# Design review: an antibody Fv against a Micromonospora VHL beta domain protein

The target was the von Hippel-Lindau disease tumour suppressor beta domain-containing protein from Micromonospora.

Target sequence: MRSTGGGRSTYVDFVNARRERVVVYWLDWDGRRRQYRTLGPGESYRQQTYVGHPWVVTNDRGWALACFQPEPETRRAVVR

Starting Fv, numbered sequentially along each chain: VH: QVQLQESGPGLVKPSQTLSLTCSFSGFSDPIDYHEFGWIRQPSGKGLEWLAYINGDDTTYYNPSLKSRLTISKDTSKNQVSLKITSVTAADTAVYFCARVNLYILDYWGQGTLVTVSS VL: DIQMTQSTSSLSASVGDRVTITCRASQRISKGFAWYQQKPGKAVKLLIYYTSRLQSGVPSRFSGSGSGTDYTLTISSLQQEDFATYFCQQIYDYPFTFGQGTKLEIK

The predicted pose of the binder on its target:
């Protein structure tokens, strides 16, 4: 997955519902991971982004746990 | 309305440390949800990217100045700071802070002039 | 480092002219590219992001295009307020370098 042309500005609320730390990455125009945030167990934060800009959440070993696509409305992205 | 305002010493002597502060207002979200950067422009010259800081305080520095730069955030004061150590006349410039949205500099401050002179 | 080259440092034009400003990257930079406007004593203004997206509040006479290494900013009918210096920037790879600037002057 990779970012496409800039869509509308929006937000994603990332929520770590796991018992382990996770790492939040933006996937750029070539699908490269750009790190934005680490979240401890139960932590959350709001991320500004654009529609068409996918995000990947990994564990500490870099294993992908989930991928999220921003929507025009602010949405929760829960990692279980 | 979003506003960014740079604050700096105006005049700094060679070999000293230059300290700059950027104050943010008009954001509806906490400052740690946002990314910020510093850019400078020597007189009559182009823009030079200096540093970015993201939401988890990961920092990116211009490699040509990396050993002399420190960027930091103070979320309790809605401020981002830049320090440049061991300044010379080559560090004389207008310094800008800006908000970063996925690497886009969408709001800039007015800039503050710093002169390095004996 | 990716070098951004604006081969024209200064350009003279008249109100009503169509103006094109170019920027060349030293390597391919996908869509990671933006244009900024600078006037003396003013905050720098974002005009175009991701190569061709118009920033909110920027007049529709501004447009951006390009691919690979070659990028352009076009002003379709120059207005008095458009006399300024224009900078390109790549945001594809660290460090995120700017072009040297193109000063647009009244003829």
């Amino acid at each position: 997955m990779r970012s496409t042309g800039g869509g509308r500005s929006t937000y994603v609320d990332f929520v770590n519902a796991r018992r382990e730390r996770v790492v939040v990455y933006w996937l750029d125009w070539d699908g490269r991971r750009r790190q934005y945030r680490t979240l401890g167990p139960g932590e959350s934060y709001r991320q500004q982004t654009y529609v068409g800009h996918p995000w990947v959440v990994t564990n500490d070993r870099g294993w992908a746990l989930a991928c999220f696509q921003p929507e025009p409305e602010t949405r929760r992205a829960v990692v279980r | 309305q979003v506003q960014l305002q740079e604050s700096g010493p105006g005049l700094v002597k060679p070999s000293q440390t230059l300290s700059l502060t950027c104050s943010f207002s008009g954001f509806s979200d906490p400052i740690d949800y946002h990314e910020f950067g510093w850019i400078r422009q020597p007189s009559g010259k182009g823009l030079e990217w200096l540093a970015y800081i993201n939401g988890d305080d990961t920092t990116y520095y211009n490699p040509s100045l990396k050993s002399r730069l420190t960027i930091s955030k103070d979320t309790s004061k809605n401020q981002v700071s830049l320090k440049i150590t061991s300044v010379t006349a080559a560090d004389t410039a207008v310094y800008f802070c800006a908000r970063v949205n996925l690497y886009i500099l969408d709001y800039w401050g007015q800039g503050t002039l710093v002169t390095v002179s004996s | 480092d990716i070098q951004m080259t604006q081969s024209t440092s200064s350009l003279s034009a008249s109100v009503g002219d169509r103006v094109t400003i170019t920027c060349r990257a030293s390597q391919r930079i996908s869509k990671g590219f933006a244009w900024y406007q600078q006037k003396p004593g003013k905050a720098v203004k974002l005009l175009i992001y991701y190569t061709s997206r118009l920033q909110s509040g920027v007049p529709s006479r501004f447009s951006g295009s390009g691919s690979g290494t070659d990028y352009t900013l076009t002003i379709s009918s120059l207005q008095q307020e458009d006399f300024a210096t224009y900078f390109c920037q790549q945001i594809y790879d660290y460090p995120f370098t700017f072009g040297q600037g193109t000063k647009l002057e009244i003829k």

All structures and binding outcomes here were predicted by a computer model, and none was measured.

## Mutant 1

The edits were heavy Asp29→Leu/Tyr103→Glu. Asp29, in CDR-H1, had grazed target Tyr11 and Arg46, while Tyr103, in CDR-H3, had rested against target Trp26 and Arg34. Predicted binding was unchanged, and the starting design remained the baseline. Leu29 leaned on target Arg46, and Glu103 formed a salt bridge with target Arg34 and a hydrogen bond to Tyr36. These gains may have been offset by the loss of aromatic packing and of hydrogen bonds elsewhere.

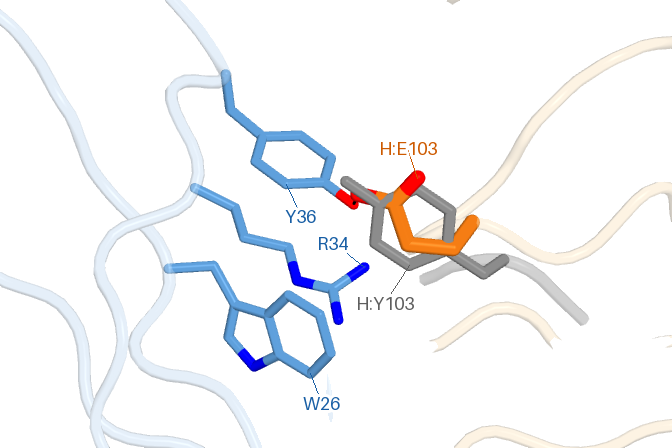
Heavy Tyr103→Glu, with the old side chain in gray, the new one in orange, and target Trp26, Arg34 and Tyr36 in blue. Dashes in these pictures mark polar contacts in a single prediction; some don't hold up in repeat predictions, and the text doesn't count them.

## Mutant 2

Heavy Tyr103→Trp/light Arg53→Gln enlarged the ring beside target Trp26 and Arg34 and replaced a CDR-L2 residue that had hydrogen-bonded to the backbone of target Gly6. The mutant was predicted to bind about as well as the baseline and was not kept. Trp103 contacted target Trp26 and hydrogen-bonded to Tyr36, while Gln53 touched Gly6 without the bond, possibly an even trade.

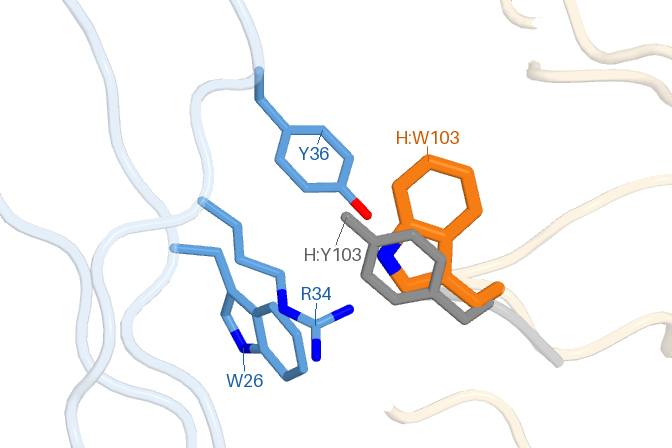
Heavy Tyr103→Trp beside target Trp26, Arg34 and Tyr36.

## Mutant 3

Heavy Tyr33→Glu/Asn54→Tyr changed a CDR-H1 ring lying against target Tyr45 and Arg46 and a CDR-H2 amide bonded to the backbone of target Gln35. Predicted binding held level, so the baseline stayed. Glu33 retained only the Arg46 contact, and Tyr54 found no lasting partner, suggesting that neither original side chain was essential.

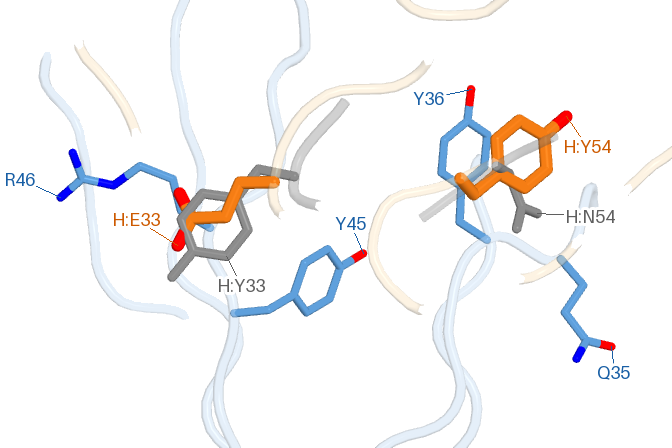
Heavy Tyr33→Glu/Asn54→Tyr with target Gln35, Tyr36, Tyr45 and Arg46.

## Mutant 4

Heavy Tyr103→Glu/light Phe96→Asp turned two rings into acids. Tyr103 had contacted target Trp26 and Arg34, and Phe96, in CDR-L3, had only brushed Arg34. The pair was predicted to leave binding about the same and was set aside. Glu103 again engaged target Arg34 and Tyr36, whereas Asp96 made no steady contact. The new polar bonds seemed only to make up for what was removed.

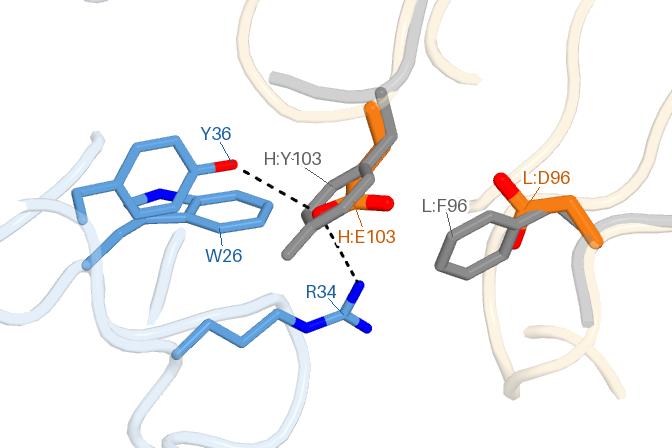
Heavy Tyr103→Glu/light Phe96→Asp near target Trp26, Arg34 and Tyr36.

## Mutant 5

Heavy Tyr103→Trp/light Asp93→Tyr altered the ring on target Trp26 and Arg34 and the CDR-L3 acid paired with target Arg32. This mutant was predicted to bind worse and was dropped. Tyr93 lay against Arg32 without a salt bridge, and Trp103 kept the old packing but lacked the bond to target Tyr36 seen in mutant 2. Neither edit could be blamed alone.

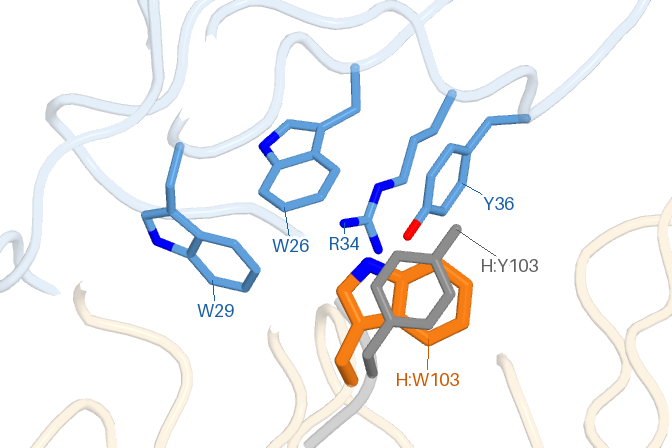
Heavy Tyr103→Trp among target Trp26, Trp29, Arg34 and Tyr36.

## Mutant 6

A single edit, light Asp93→Trp, replaced the salt-bridge partner of target Arg32. Predicted binding was unchanged, as was the baseline. Trp93 settled against target Arg34, and contacts appeared elsewhere with target Trp29 and Tyr50. The salt bridge therefore looked dispensable, at least when other packing took its place.

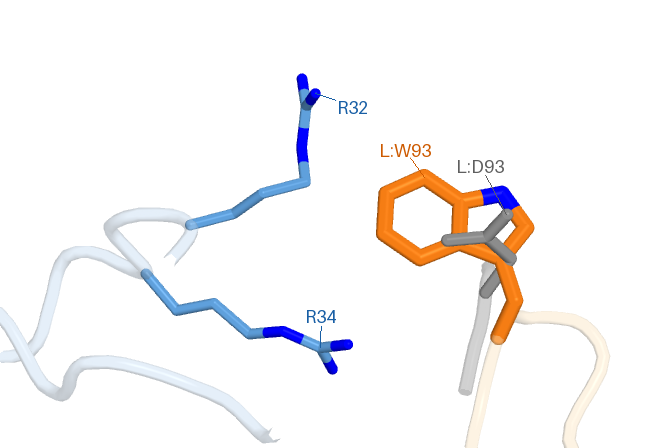
Light Asp93→Trp with target Arg32 and Arg34.

## Mutant 7

The edits were heavy Glu35→Arg/Leu102→Val. Glu35 had hydrogen-bonded to target Tyr36, and Leu102, in CDR-H3, had sat in a largely aromatic pocket of target Trp26, Tyr36, Thr49, Tyr50 and Trp55. Together they were predicted to impair binding, and neither was kept. Arg35 touched Tyr36 without the bond, while Val102 bonded to Tyr36 through its backbone but packed against only Trp26 and Tyr50. An underfilled pocket or a new positive charge facing an arginine-rich surface could have been responsible.

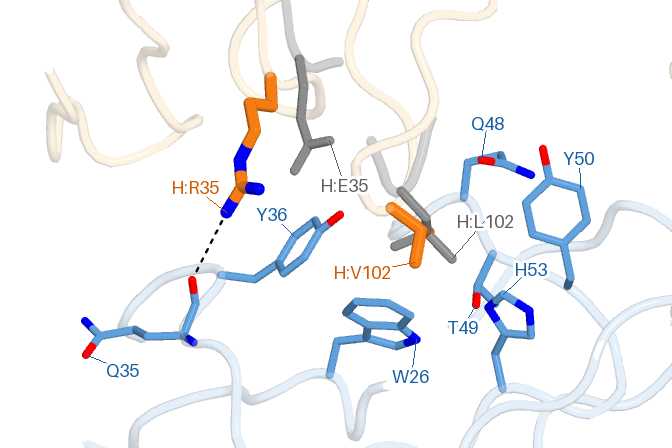
Heavy Glu35→Arg/Leu102→Val with target residues including Trp26, Tyr36, Thr49 and Tyr50.

## Mutant 8

Heavy Tyr33→Trp widened the ring that had rested on target Tyr45 and Arg46. It was predicted to bind neither better nor worse and was not adopted. Trp33 met the same residues, so the larger ring apparently added little, despite new hydrogen bonds elsewhere to target Asp30 and Gln48.

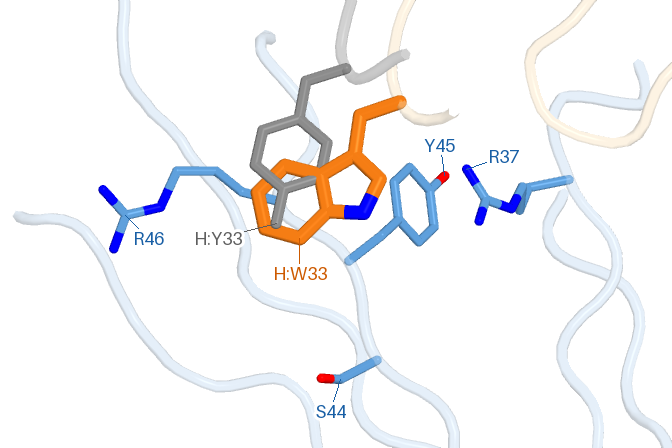
Heavy Tyr33→Trp beside target Arg37, Ser44, Tyr45 and Arg46.

## Mutant 9

Heavy Asp29→Val/light Tyr92→Glu came next. Asp29 had skimmed target Tyr11 and Arg46. Tyr92, in CDR-L3, had packed against target Asp30 and Arg32, hydrogen-bonding to Asp30 and, through its own backbone, to Arg32 and Arg34. Predicted binding was greatly reduced, and the baseline stood. No reliable complex emerged, so the cause was uncertain, though replacing a well-connected ring with an acid beside target Asp30 was a plausible one.

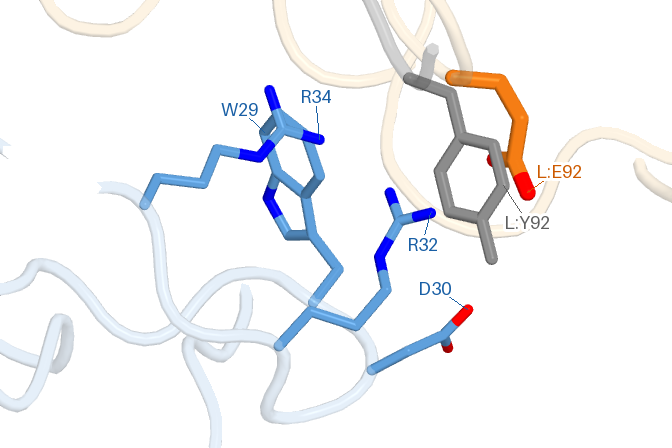
Light Tyr92→Glu, overlaid on the baseline pose, with target Trp29, Asp30, Arg32 and Arg34.

## Mutant 10

Heavy Leu102→Trp/light Arg53→Val changed the occupant of the aromatic pocket and the arginine bonded to the backbone of target Gly6. The mutant was predicted to bind far worse and was discarded. It could not be placed on the target with confidence. Tryptophan may have been too bulky for the pocket, but its effect was not separated from that of Val53.

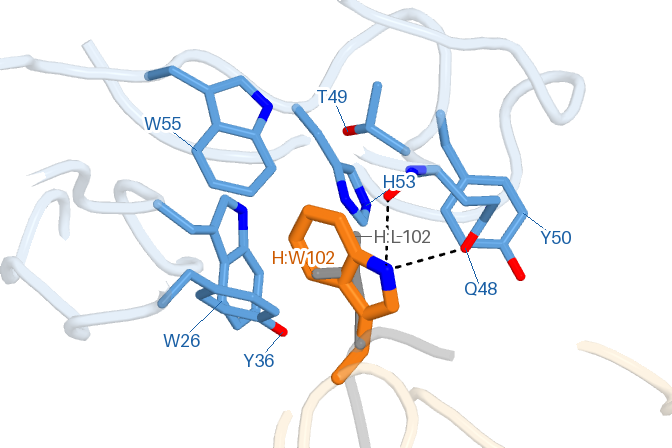
Heavy Leu102→Trp among target Trp26, Tyr36, Tyr50, His53 and Trp55.

## Mutant 11

Heavy Leu102→Gly removed the side chain that had touched target Trp26, Tyr36, Thr49, Tyr50 and Trp55. The edit was predicted to diminish binding and was not retained. Gly102 scarcely reached Tyr36, and new hydrogen bonds elsewhere did not compensate. Because the edit came alone, it suggested that filling this pocket mattered, although glycine might also have loosened the loop.

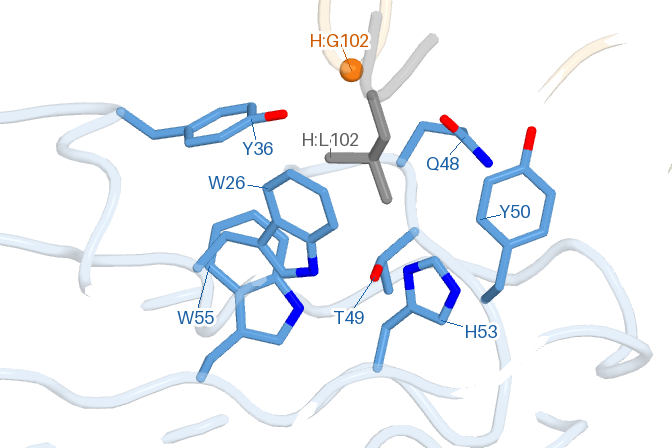
Heavy Leu102→Gly with target Trp26, Tyr36, Thr49, Tyr50 and Trp55.

## Mutant 12

Heavy Tyr33→Phe took the hydroxyl off the ring beside target Tyr45 and Arg46. Predicted binding stayed about the same, leaving the baseline in place. Phe33 contacted only Tyr45. With glutamate and tryptophan also tolerated, this position appeared undemanding.

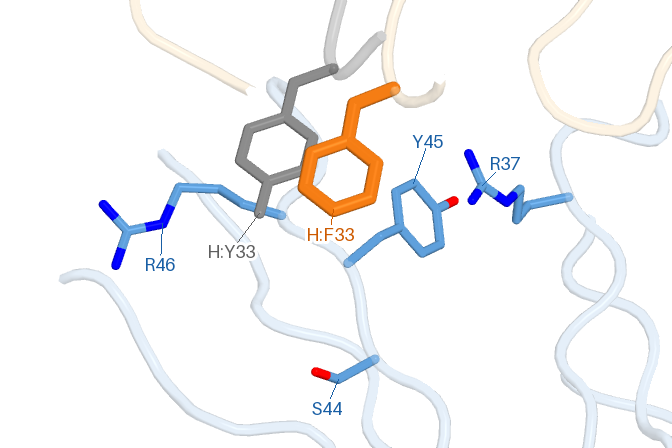
Heavy Tyr33→Phe near target Arg37, Ser44, Tyr45 and Arg46.

## Mutant 13

Heavy Leu102→His/Tyr103→Glu replaced both the pocket leucine and the neighbouring ring on target Trp26 and Arg34. This mutant was predicted to bind better and became the baseline. His102 preserved most of the leucine's packing and added hydrogen bonds to target Tyr36, Thr49 and His53. Glu103 touched target Trp26, paired with Arg34 and bonded to Tyr36. Histidine probably suited a pocket whose aromatic walls also offered polar groups. Glu103 had brought no gain in mutants 1 and 4, but His102 was never tried alone, so the credit belonged to the pair.

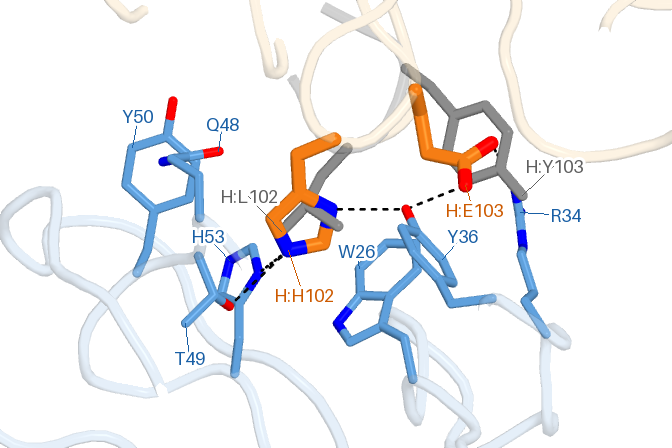
Heavy Leu102→His/Tyr103→Glu with target Trp26, Arg34, Tyr36, Thr49 and His53.

## Mutant 14

Heavy Gly55→Trp/His102→Asn changed a CDR-H2 glycine in marginal contact with target Arg37 and the histidine bonded inside the pocket. The edits were predicted to impair binding severely and were dropped. No dependable pose was available to explain this. Asparagine may have lacked the ring's packing surface, or tryptophan may have strained a loop that needed glycine.

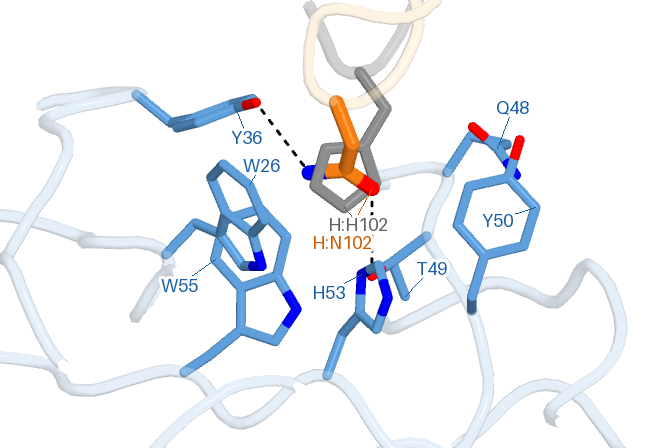
Heavy His102→Asn among target Trp26, Tyr36, Thr49, His53 and Trp55.

## Mutant 15

In heavy Gly55→Lys/light Ser30→Asn, the glycine had grazed target Arg37, and the CDR-L1 serine had touched target Trp29 and hydrogen-bonded to Asp30. Predicted binding fell sharply, so the baseline was kept. The modelled complex was too uncertain to read. Both mutants that replaced Gly55 fared badly, hinting that a side chain was unwelcome there, but each carried a second edit.

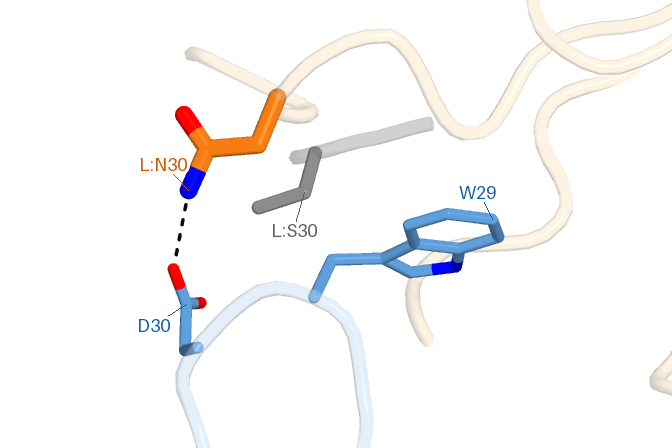
Light Ser30→Asn beside target Trp29 and Asp30.

## Mutant 16

Heavy Tyr60→Arg replaced a CDR-H2 ring that had only just reached target Gln35. Predicted binding was improved, and the edit joined the baseline. Arg60 hydrogen-bonded to the Gln35 backbone, and heavy Glu103 gained packing against target Tyr36. The long, flexible donor probably reached a backbone carbonyl that tyrosine could not.

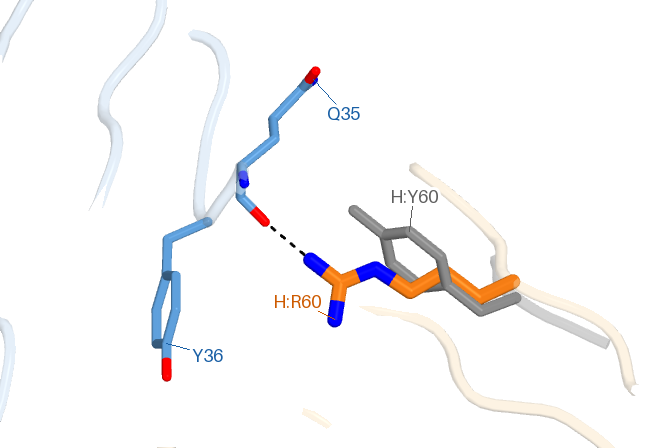
Heavy Tyr60→Arg with target Gln35 and Tyr36.

## Mutant 17

Heavy Phe36→Met/Ile104→Val altered residues in CDR-H1 and CDR-H3, neither of which had steadily touched the target. The pair was predicted to boost binding and was carried forward. The new residues made no lasting target contact either, so contacts did not explain the gain. An indirect effect on loop positioning was possible.

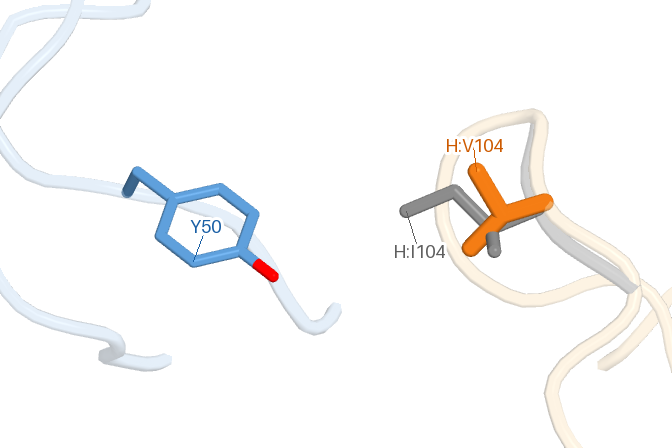
Heavy Ile104→Val with target Tyr50.

## Mutant 18

Heavy Asp32→Tyr/light Arg28→Asn removed a charge from each chain's first CDR. The Asp32 backbone had hydrogen-bonded to target Arg37, and Arg28 had formed a salt bridge with target Asp30. The mutant was predicted to bind much worse and was not kept. Its placement was unreliable, so weaker charge complementarity at either site remained only a guess.

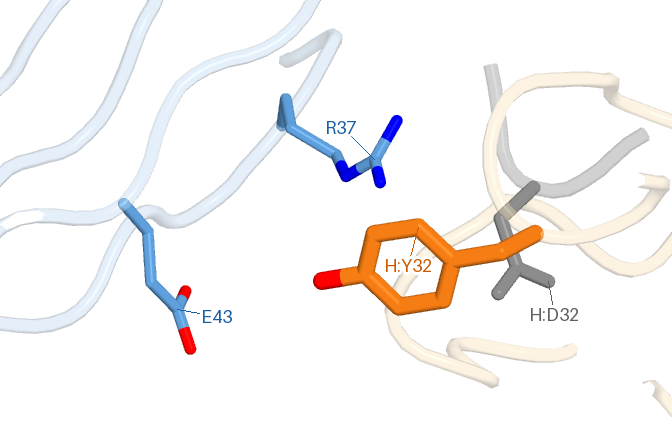
Heavy Asp32→Tyr, overlaid on the baseline pose, with target Arg37 and Glu43.

## The final design

The best design was mutant 17, carrying heavy Phe36→Met/Tyr60→Arg/Leu102→His/Tyr103→Glu/Ile104→Val and the original light chain. It was predicted to bind far better than the start, with a confidently modelled interface.

Final sequence: VH: QVQLQESGPGLVKPSQTLSLTCSFSGFSDPIDYHEMGWIRQPSGKGLEWLAYINGDDTTRYNPSLKSRLTISKDTSKNQVSLKITSVTAADTAVYFCARVNHEVLDYWGQGTLVTVSS VL: DIQMTQSTSSLSASVGDRVTITCRASQRISKGFAWYQQKPGKAVKLLIYYTSRLQSGVPSRFSGSGSGTDYTLTISSLQQEDFATYFCQQIYDYPFTFGQGTKLEIK

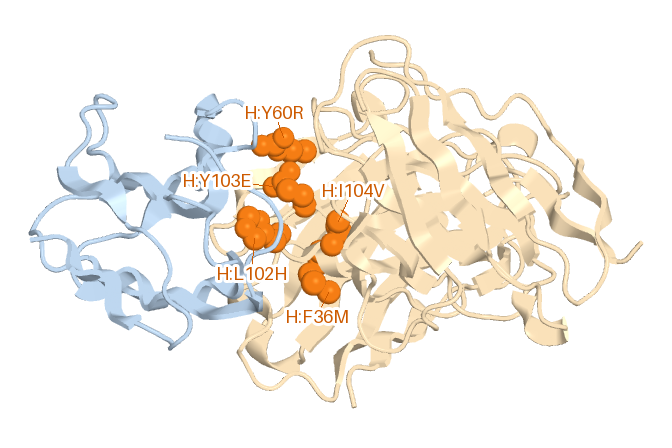
The final complex, with the target in pale blue, the binder in pale orange and the changed side chains as orange spheres.

## What the predictions favored

The predictions favored a compact, hydrogen-bonding ring at heavy 102, in the pocket lined by target Trp26, Tyr36, Thr49, Tyr50, His53 and Trp55. Histidine served there together with glutamate at heavy 103, which met target Arg34 and Tyr36. Arginine was preferred at heavy 60, although its bond to target Gln35 was not evident in the final complex, and heavy Met36 and Val104 helped as a pair.

On the light chain, the favored design kept Tyr50 and Ile91 packed against target Trp29, Tyr92 across target Asp30 to Arg34, and a positive Arg28 beside target Asp30. Heavy Asp32 and Asp56 held target Arg37 and Thr38. Heavy 33 tolerated varied side chains without gain.

The predictions argued against emptying the pocket and, less directly, against valine, asparagine or tryptophan at heavy 102. Replacing heavy Asp32, Glu35 or Gly55, or light Arg28, Ser30 or Tyr92, also looked risky, though each of those warnings came from paired edits.